Engineer: A phenylalanine sits on a strand of this site, among valines and arginines. The target is an ACT domain-containing protein from Cytophagales, possibly just one domain of it: MNNSVTANEVTPATYRVVGFDRLRFVDDVTNAIPQDDTCRIVGLSFLADGVRVDGRLTVNIPDEGHRMKLDRQLRAIRGIVSVTQIN

The starting binder is an antibody Fv: VH: QVQLQQSGPRLVRPSQTLSLTCAISGDSITNNDKDWSWIRQSPSRGLEWLGRTRFFGSWFNDYAVSVKSRITVNPDTSRNQFTLQLNSVTPEDTALYYCARGYSNLYNYNYSYIDYWGQGTLVTVSS VL: QSALTQPASVSGSPGQSITISCTGTSSDVGDLGDVNWYQQHPDKAPKVLLYEDSKRASGVSSRFSGSKSGNTASLTISGLQAEDQADYHCSSLTDQQLWVFGGGTKLTVL

Predicted starting complex, target first:
């Protein structure tokens, strides 16, 4: 009889990401995650129809500085139309 | 030939909502390489972009930080027009208001530049 | 306070060249992105002259040219003419894809 260890977790941020459908668009989304091992992809779900890519990216983000950097890097992706945090 | 025709009241009292309409001819509000903005101009602040609406499979809106809590830009596809609503106005919102069309290069660049502007509507916020 | 800084006024004589600067001044802008330039005559809406730093819009004279170095963009008007007397505005997108404008520059042709 033991309680599980409860970890204090930062609430994952979920972004809706919409852009022009092109080769490697989703690759660019994943590469926009800060590469300093502090941010983790928790969920990635994208639908492309030949014109438009529309999807959701969920990331564990340790602080506001990393969140702002991720938001900037996502918006800088070639062909991005919209990036919105939905939670 | 693209034209943007503005309409709406020119005098608004403080604390009320400023509402303007922009009717589009020569283009469709749902064209995916276009976006539709409101921009205002005053002697003290110059040109100030307020916000946009855009159709790209669904509708997307973006607003300037300074007005984000008070602004709504609504498309109306059946009338091929879009509106500005700015809530809780003060005399600081007195300005010449423009609607405008933005262009995006679908292959490389989003929000490239603004190529057509309405005629302008001088809105005075005063008791 | 504009996120982009322009001189309030510049002047030149017919035939001369003048340059108008546009400098990113806040962390909200970040690194200065692509810069657009708009010309505005009195009582008229602005009209795009240049976009993506240096590309001329359709019908714009080659006397208008643009450049960018570091965090400062420049509009150069060569062979200055009386009809060039107008206000000139620069604009750029923030990292959040929101337009910002410079404060505007009044060009006087002497």
């Amino acid at each position: 009889m033991n309680n599980s260890v409860t970890a204090n977790e930062v609430t994952p941020a979920t972004y809706r990401v919409v852009g022009f459908d092109r080769l490697r668009f989703v690759d660019d989304v994943t590469n926009a995650i800060p590469q300093d091992d502090t941010c983790r992809i928790v969920g990635l779900s994208f639908l492309a129809d030949g014109v438009r890519v529309d999807g959701r990216l969920t990331v564990n983000i340790p602080d506001e500085g990393h969140r702002m950097k991720l938001d900037r890097q996502l918006r800088a992706i070639r062909g991005i139309v919209s990036v919105t945090q939905i939670n | 030939q693209v034209q943007l025709q503005q309409s709406g009241p020119r005098l608004v009292r403080p604390s009320q909502t400023l509402s303007l309409t922009c009717a589009i001819s020569g283009d469709s509000i749902t064209n995916n390489d276009k976006d539709w903005s409101w921009i205002r101009q005053s002697p003290s602040r110059g040109l100030e972009w307020l916000g946009r609406t855009r159709f790209f499979g669904s509708w997307f809106n973006d607003y300037a930080v300074s007005v984000k809590s008070r602004i709504t830009v609504n498309p109306d596809t059946s009338r091929n027009q879009f509106t500005l609503q700015l809530n809780s106005v003060t005399p600081e919102d007195t300005a010449l208001y423009y609607c405008a069309r933005g262009y995006s290069n679908l292959y490389n660049y989003n929000y490239s530049y603004i190529d057509y502007w309405g005629q302008g509507t001088l809105v005075t916020v005063s008791s | 306070q504009s996120a982009l800084t322009q001189p309030a006024s510049v002047s030149g004589s017919p035939g001369q060249s003048i340059t108008i600067s546009c400098t990113g001044t806040s962390s909200d802008v970040g690194d200065l992105g692509d810069v657009n330039w708009y010309q505005q005559h009195p009582d008229k809406a602005p009209k795009v002259l240049l976009y993506e730093d240096s590309k001329r819009a359709s019908g714009v004279s080659s006397r208008f040219s643009g450049s960018k170095s570091g965090n400062t963009a420049s509009l150069t008007i060569s062979g200055l003419q009386a009809e060039d007397q107008a206000d000139y505005h620069c604009s750029s997108l923030t990292d959040q894809q929101l337009w910002v404008f410079g404060g505007g520059t009044k060009l006087t042709v002497l």

Analyst: That residue is target Phe20. Numbering runs sequentially along each chain, without an antibody scheme. All structures and changes in binding here are computed, and none has been confirmed by measurement.

Engineer: What does heavy-chain Asn108Glu do in CDR-H3?

Analyst: The modelled interface improves. The starting antibody has no reliable placement, whereas here Glu108 forms a salt bridge and a backbone hydrogen bond with Arg78 in a target loop. Pairing opposite charges plausibly helps anchor CDR-H3. This variant becomes the parent sequence, on which mutations are made until another surpasses it.

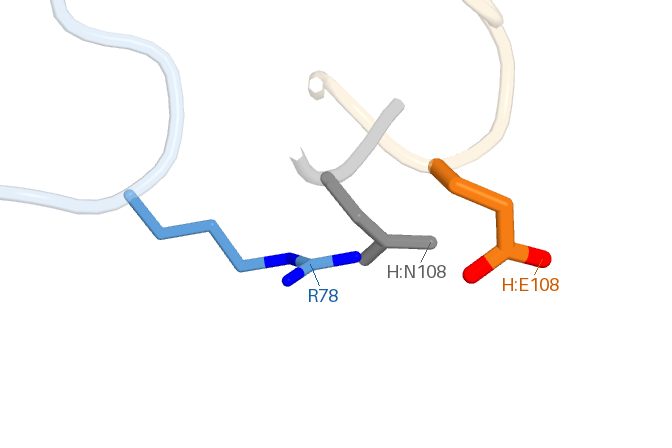
Heavy-chain Asn108Glu beside target Arg78, with the old side chain gray, the new one orange and the target blue. Dashes in these pictures mark polar contacts in a single prediction; the text follows the consensus of the predictions, so the two can differ.

Engineer: And heavy-chain Phe56Tyr, in CDR-H2?

Analyst: The predicted effect is strongly negative. Phe56 nestles against target Val18, Gly19, Phe20, Val51, Arg52 and Val81, and with tyrosine the complex becomes uncertain. This largely nonpolar patch may lack room or a partner for the added hydroxyl.

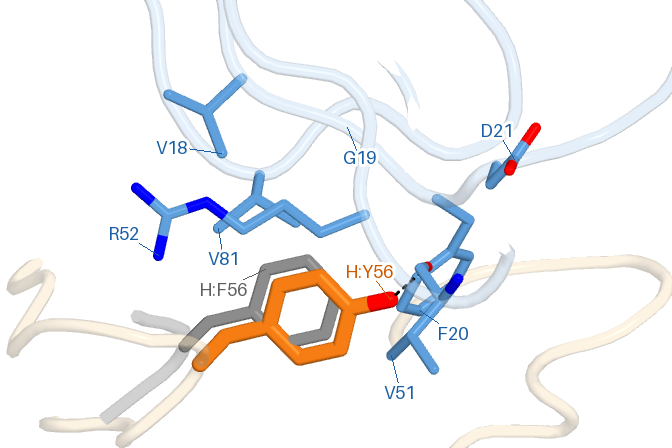
Heavy-chain Phe56Tyr among target Val18, Phe20, Val51, Arg52 and Val81.

Engineer: How about heavy-chain Phe56Arg + Ser104Met?

Analyst: The modelled interface deteriorates sharply, leaving no dependable binding geometry. Arginine would bring a charge into the ring's greasy seat, while methionine enlarges a CDR-H3 residue that only grazes target Phe20. Either could contribute.

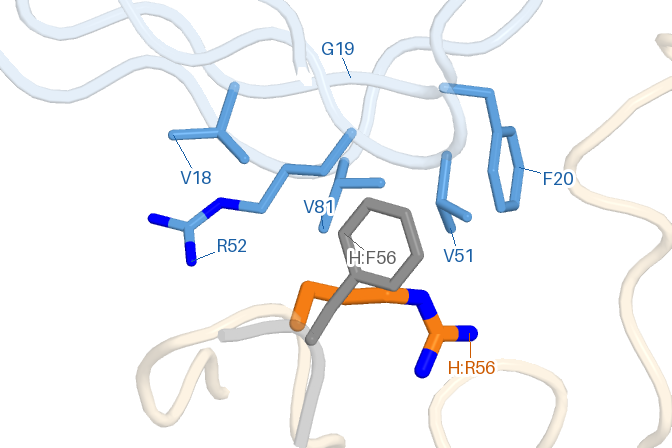
Heavy-chain Phe56Arg laid onto the parent's pose, near target Val18, Phe20 and Arg52.

Engineer: What happens with heavy-chain Tyr111Leu in CDR-H3?

Analyst: The predicted effect is about neutral, so the parent sequence keeps tyrosine. Tyr111 only brushes target Ile80 and Val81. Leucine makes no lasting contact, while heavy-chain Arg54 gains packing against target Val81. The tyrosine seems to add little.

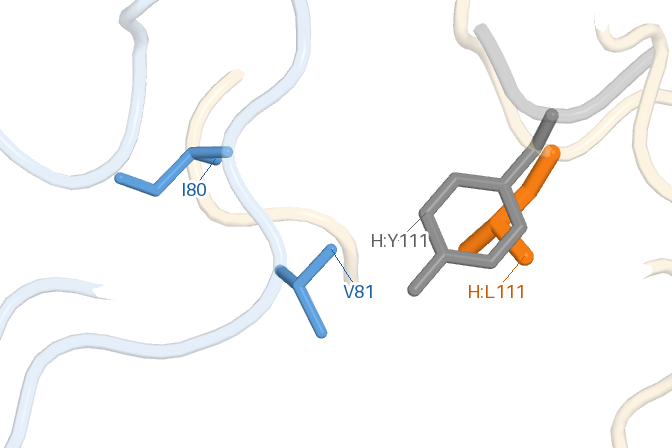
Heavy-chain Tyr111Leu beside target Ile80 and Val81.

Engineer: What about light-chain Asp95Trp in CDR-L3?

Analyst: It has a large negative predicted effect. Asp95 forms a salt bridge with Arg72 on a target helix, and the variant cannot be placed reliably. Lost charge pairing, added bulk or both may be responsible.

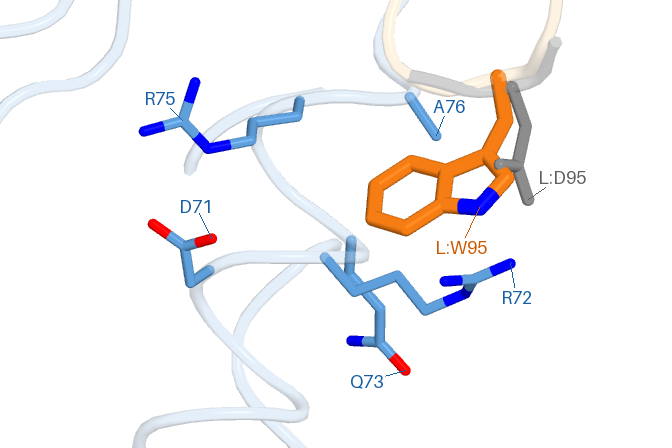
Light-chain Asp95Trp laid onto the parent's pose, near target Arg72, Arg75 and Ala76.

Engineer: How does heavy-chain Leu106Gly fare?

Analyst: The modelled interface deteriorates. Leu106, in CDR-H3, rests against target Phe20, and with glycine the docking is unclear. Removing the side chain probably costs hydrophobic contact and may loosen the loop.

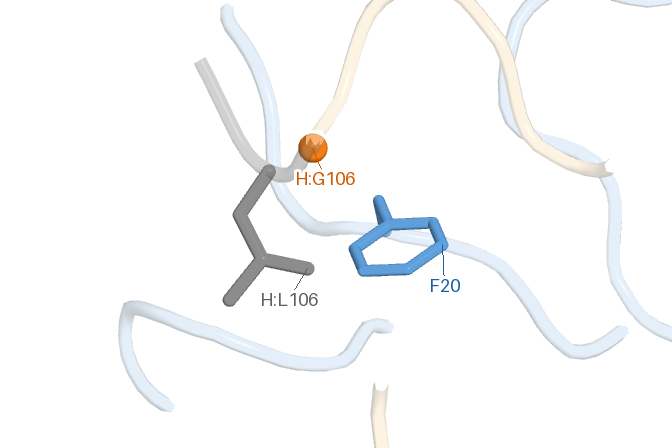
Heavy-chain Leu106Gly beside target Phe20.

Engineer: What does heavy-chain Phe56Gln give?

Analyst: A strongly negative predicted effect, with no settled arrangement of the complex. A flexible, polar amide is presumably a poor substitute for a flat ring against target Phe20 and the surrounding valines.

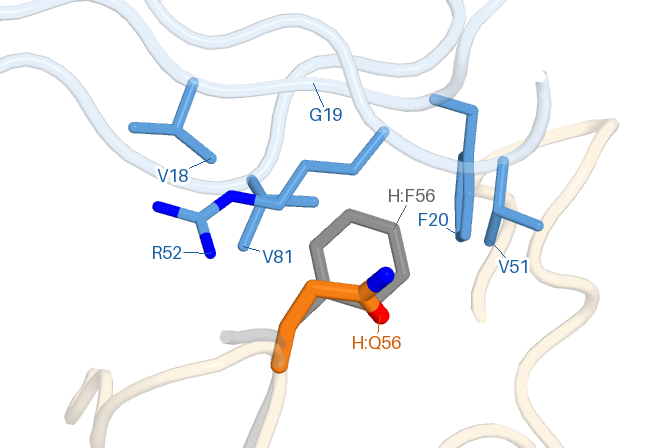
Heavy-chain Phe56Gln laid onto the parent's pose, among target Val18, Phe20, Val51 and Val81.

Engineer: And heavy-chain Phe60Met, also in CDR-H2?

Analyst: The modelled interface deteriorates badly. Phe60 lies across the target's strand residues Val18, Val81 and Ser82, and methionine leaves the placement in doubt. Since methionine is also nonpolar, the ring's shape and rigidity probably matter.

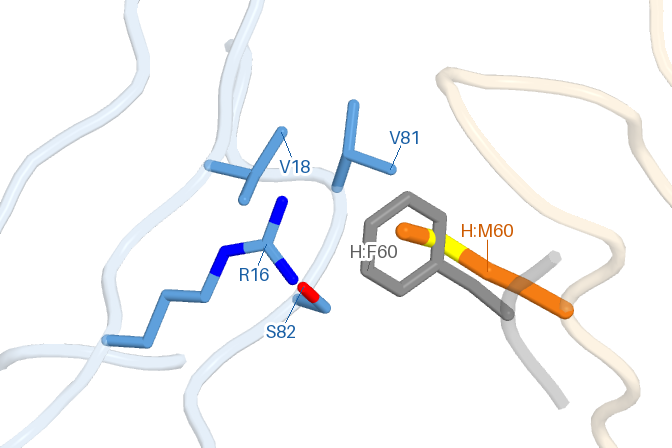
Heavy-chain Phe60Met near target Arg16, Val18, Val81 and Ser82.

Engineer: What comes of heavy-chain Gly57Ile + Tyr109Arg?

Analyst: The predicted effect is negative, and no trustworthy pose emerges. In the parent sequence, Gly57 skims target Arg52, while Tyr109 leans on target Phe20 and Arg22 and shares a backbone hydrogen bond with Gly79. Isoleucine might crowd CDR-H2, and arginine might repel target Arg22, but their effects cannot be separated.

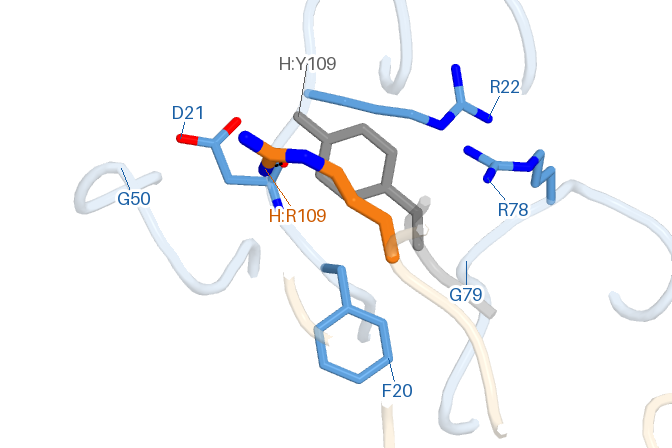
Heavy-chain Tyr109Arg near target Phe20, Arg22, Arg78 and Gly79.

Engineer: How about heavy-chain Ser58Lys?

Analyst: Here the modelled interface deteriorates greatly. Ser58, in CDR-H2, hydrogen-bonds to target Arg16, whereas the lysine variant finds no clear seat. A long, positive side chain likely fits poorly beside that arginine.

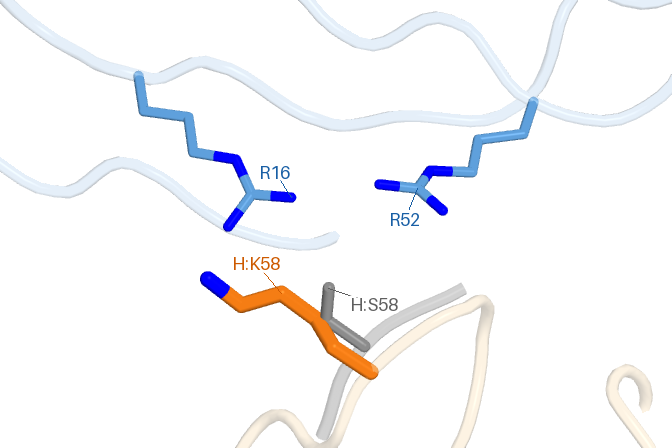
Heavy-chain Ser58Lys laid onto the parent's pose, near target Arg16 and Arg52.

Engineer: What about heavy-chain Ser104Val + light-chain Leu32Tyr?

Analyst: The modelled interface improves greatly, and both mutations enter the parent sequence. Their own contacts do not explain it: valine grazes target Phe20 as serine does, and neither residue at the CDR-L1 position steadily touches the target. Elsewhere, heavy-chain Arg54 gains packing with target Phe20 and heavy-chain Tyr109 with target Arg78, while heavy-chain Phe56 loses target Gly19. The loops may settle differently, but neither mutation can take the credit alone.

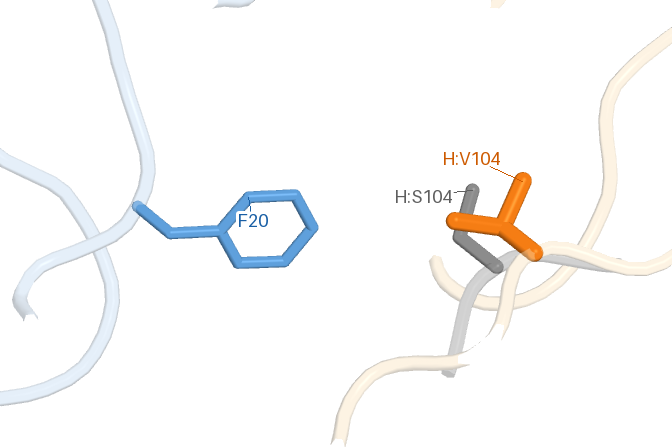
Heavy-chain Ser104Val beside target Phe20.

Engineer: What follows from heavy-chain Phe56Ile + Glu108Arg?

Analyst: The predicted effect is heavily negative. Ile56 retains packing with target Phe20, Arg52 and Val81 and the backbone hydrogen bond to Arg52, but loses Val51. Glu108 only brushes target Arg78 in this parent, as does its replacement, and heavy-chain Tyr109 loses its packing there. Both the smaller side chain and the reversed charge are plausible causes.

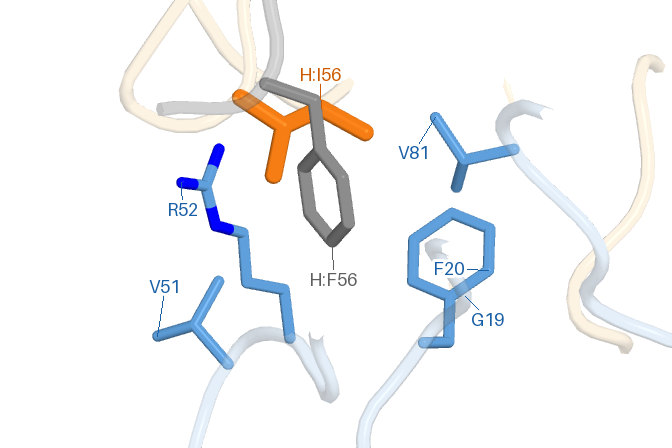
Heavy-chain Phe56Ile among target Phe20, Val51, Arg52 and Val81.

Engineer: And heavy-chain Phe56Ile + light-chain Asp95Asn?

Analyst: The modelled interface deteriorates severely, and the antibody's position becomes uncertain. The pair removes a well-packed ring and a negative charge that now lightly touches target Arg72, Arg75 and Ala76. Weaker attraction to that helix could add to poorer packing.

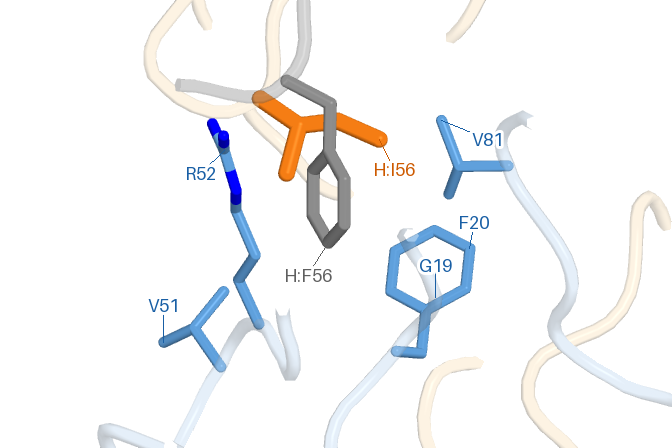
Heavy-chain Phe56Ile near target Gly19, Phe20, Val51, Arg52 and Val81.

Engineer: What does heavy-chain Tyr109Gly do?

Analyst: Its predicted effect is strongly negative. Glycine makes a backbone hydrogen bond with target Gly79 but gives up the ring's packing against Phe20, Arg22 and Arg78. Light-chain Gln96 also loses its packing with target Arg72. Heavy-chain Phe56 and Val104 gain packing with target Val18 and Phe20 respectively, apparently too little to compensate.

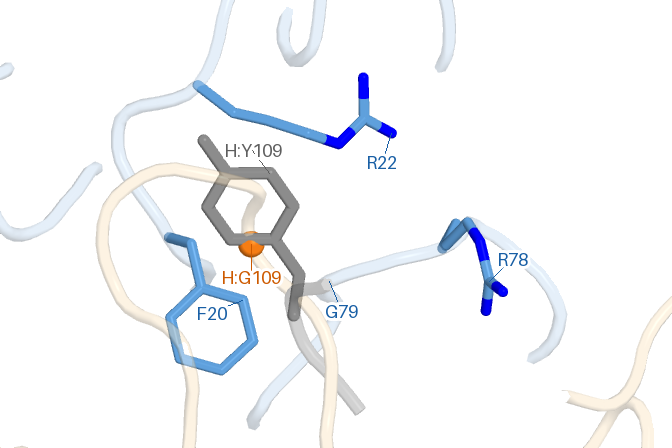
Heavy-chain Tyr109Gly near target Phe20, Arg22, Arg78 and Gly79.

Engineer: How does heavy-chain Gly57Arg + Val104Tyr fare?

Analyst: The modelled interface deteriorates steeply, with no credible docking. Gly57 and Val104 make only glancing contact with target Arg52 and Phe20 respectively. Larger residues may not fit there, and the new arginine would approach a like charge.

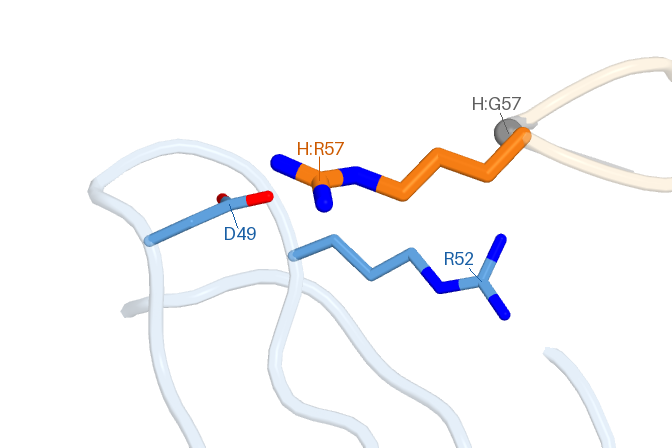
Heavy-chain Gly57Arg laid onto the parent's pose, near target Asp49 and Arg52.

Engineer: And heavy-chain Asn32Trp, in CDR-H1?

Analyst: The predicted effect is positive, and the mutation joins the parent sequence. Asparagine has no consistent target contact, whereas tryptophan reaches Val51 in a target loop. Heavy-chain Phe56 trades target Val51 for Gly19, and heavy-chain Arg54 stops packing against target Phe20. The broad indole probably extends the nonpolar surface the antibody covers.

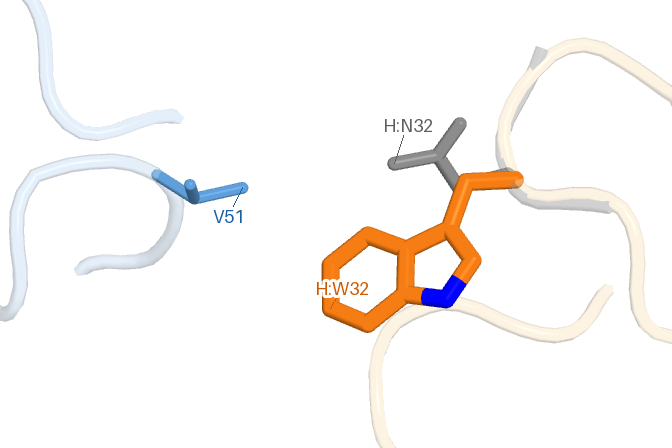
Heavy-chain Asn32Trp beside target Val51.

Engineer: What happens with heavy-chain Phe56Ile + Gly57Glu?

Analyst: The modelled interface deteriorates sharply. Ile56 keeps target Phe20, Val81 and the backbone hydrogen bond, but loses packing with Val18, Gly19 and Arg52. Where glycine only skims target Arg52, Glu57 forms a salt bridge with it and presses against it and Val51, though close to the negative Asp49. Heavy-chain Arg54 regains target Phe20. The lost ring and charge repulsion may outweigh these gains.

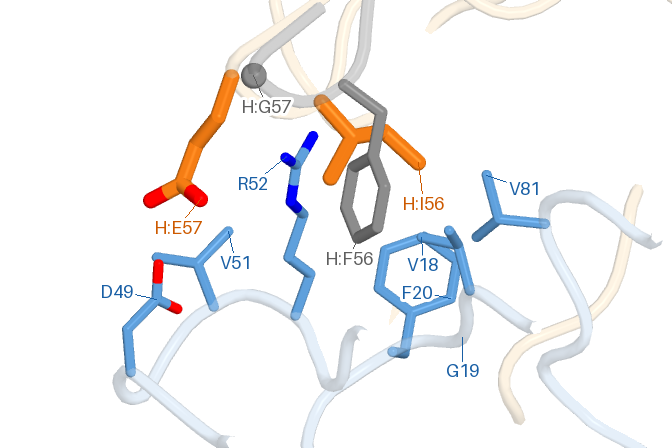
Heavy-chain Phe56Ile + Gly57Glu among target Val18, Phe20, Asp49, Val51 and Arg52.

Engineer: What about heavy-chain Phe56Asp + Phe60Lys?

Analyst: The predicted effect is very negative, and the complex has no reliable geometry. Both rings normally cover target Val18 and Val81, and burying charges against those valines would likely be costly.

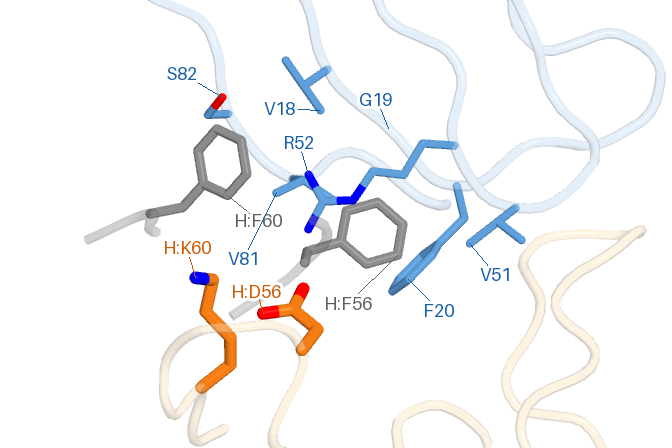
Heavy-chain Phe56Asp + Phe60Lys near target Val18, Phe20, Arg52, Val81 and Ser82.

Engineer: Which variant comes out best overall?

Analyst: The one with heavy-chain Asn32Trp + Ser104Val + Asn108Glu and light-chain Leu32Tyr. Its modelled interface is confident and greatly improved over the start. Its sequence is: VH: QVQLQQSGPRLVRPSQTLSLTCAISGDSITNWDKDWSWIRQSPSRGLEWLGRTRFFGSWFNDYAVSVKSRITVNPDTSRNQFTLQLNSVTPEDTALYYCARGYVNLYEYNYSYIDYWGQGTLVTVSS VL: QSALTQPASVSGSPGQSITISCTGTSSDVGDYGDVNWYQQHPDKAPKVLLYEDSKRASGVSSRFSGSKSGNTASLTISGLQAEDQADYHCSSLTDQQLWVFGGGTKLTVL

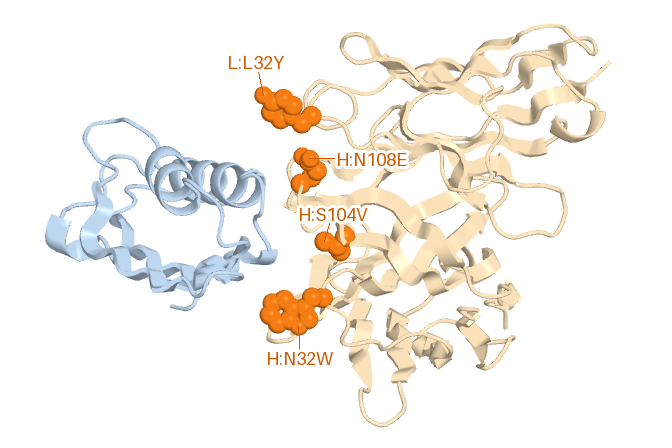
The whole final complex, with the target pale blue, the binder pale orange and side chains that differ from the start as orange spheres.

Engineer: So what does this target want from a binder?

Analyst: The predictions favor aromatic and nonpolar cover over target Val18, Phe20 and Val81. On the heavy chain, that means phenylalanine at 56 and 60, leucine at 106 and tyrosine at 109, with tryptophan at 32 reaching target Val51. They also favor heavy-chain Val104 and light-chain Tyr32, though only as a pair is there evidence for them.

Around that core, the target's arginines appear to suit acidic or neutral polar partners. These include heavy-chain Glu108, light-chain Asp95 and heavy-chain Ser58, which hydrogen-bonds to target Arg52 in the final model. Light-chain Gln96 and Gln97 hydrogen-bond to the backbone of target Arg72 and Arg75, although no variant tests them.

The predictions argue against adding positive charge near those arginines, putting polar groups into the core, or trimming heavy-chain Leu106 or Tyr109 to glycine. Even conservative replacements for the two phenylalanines are disfavored.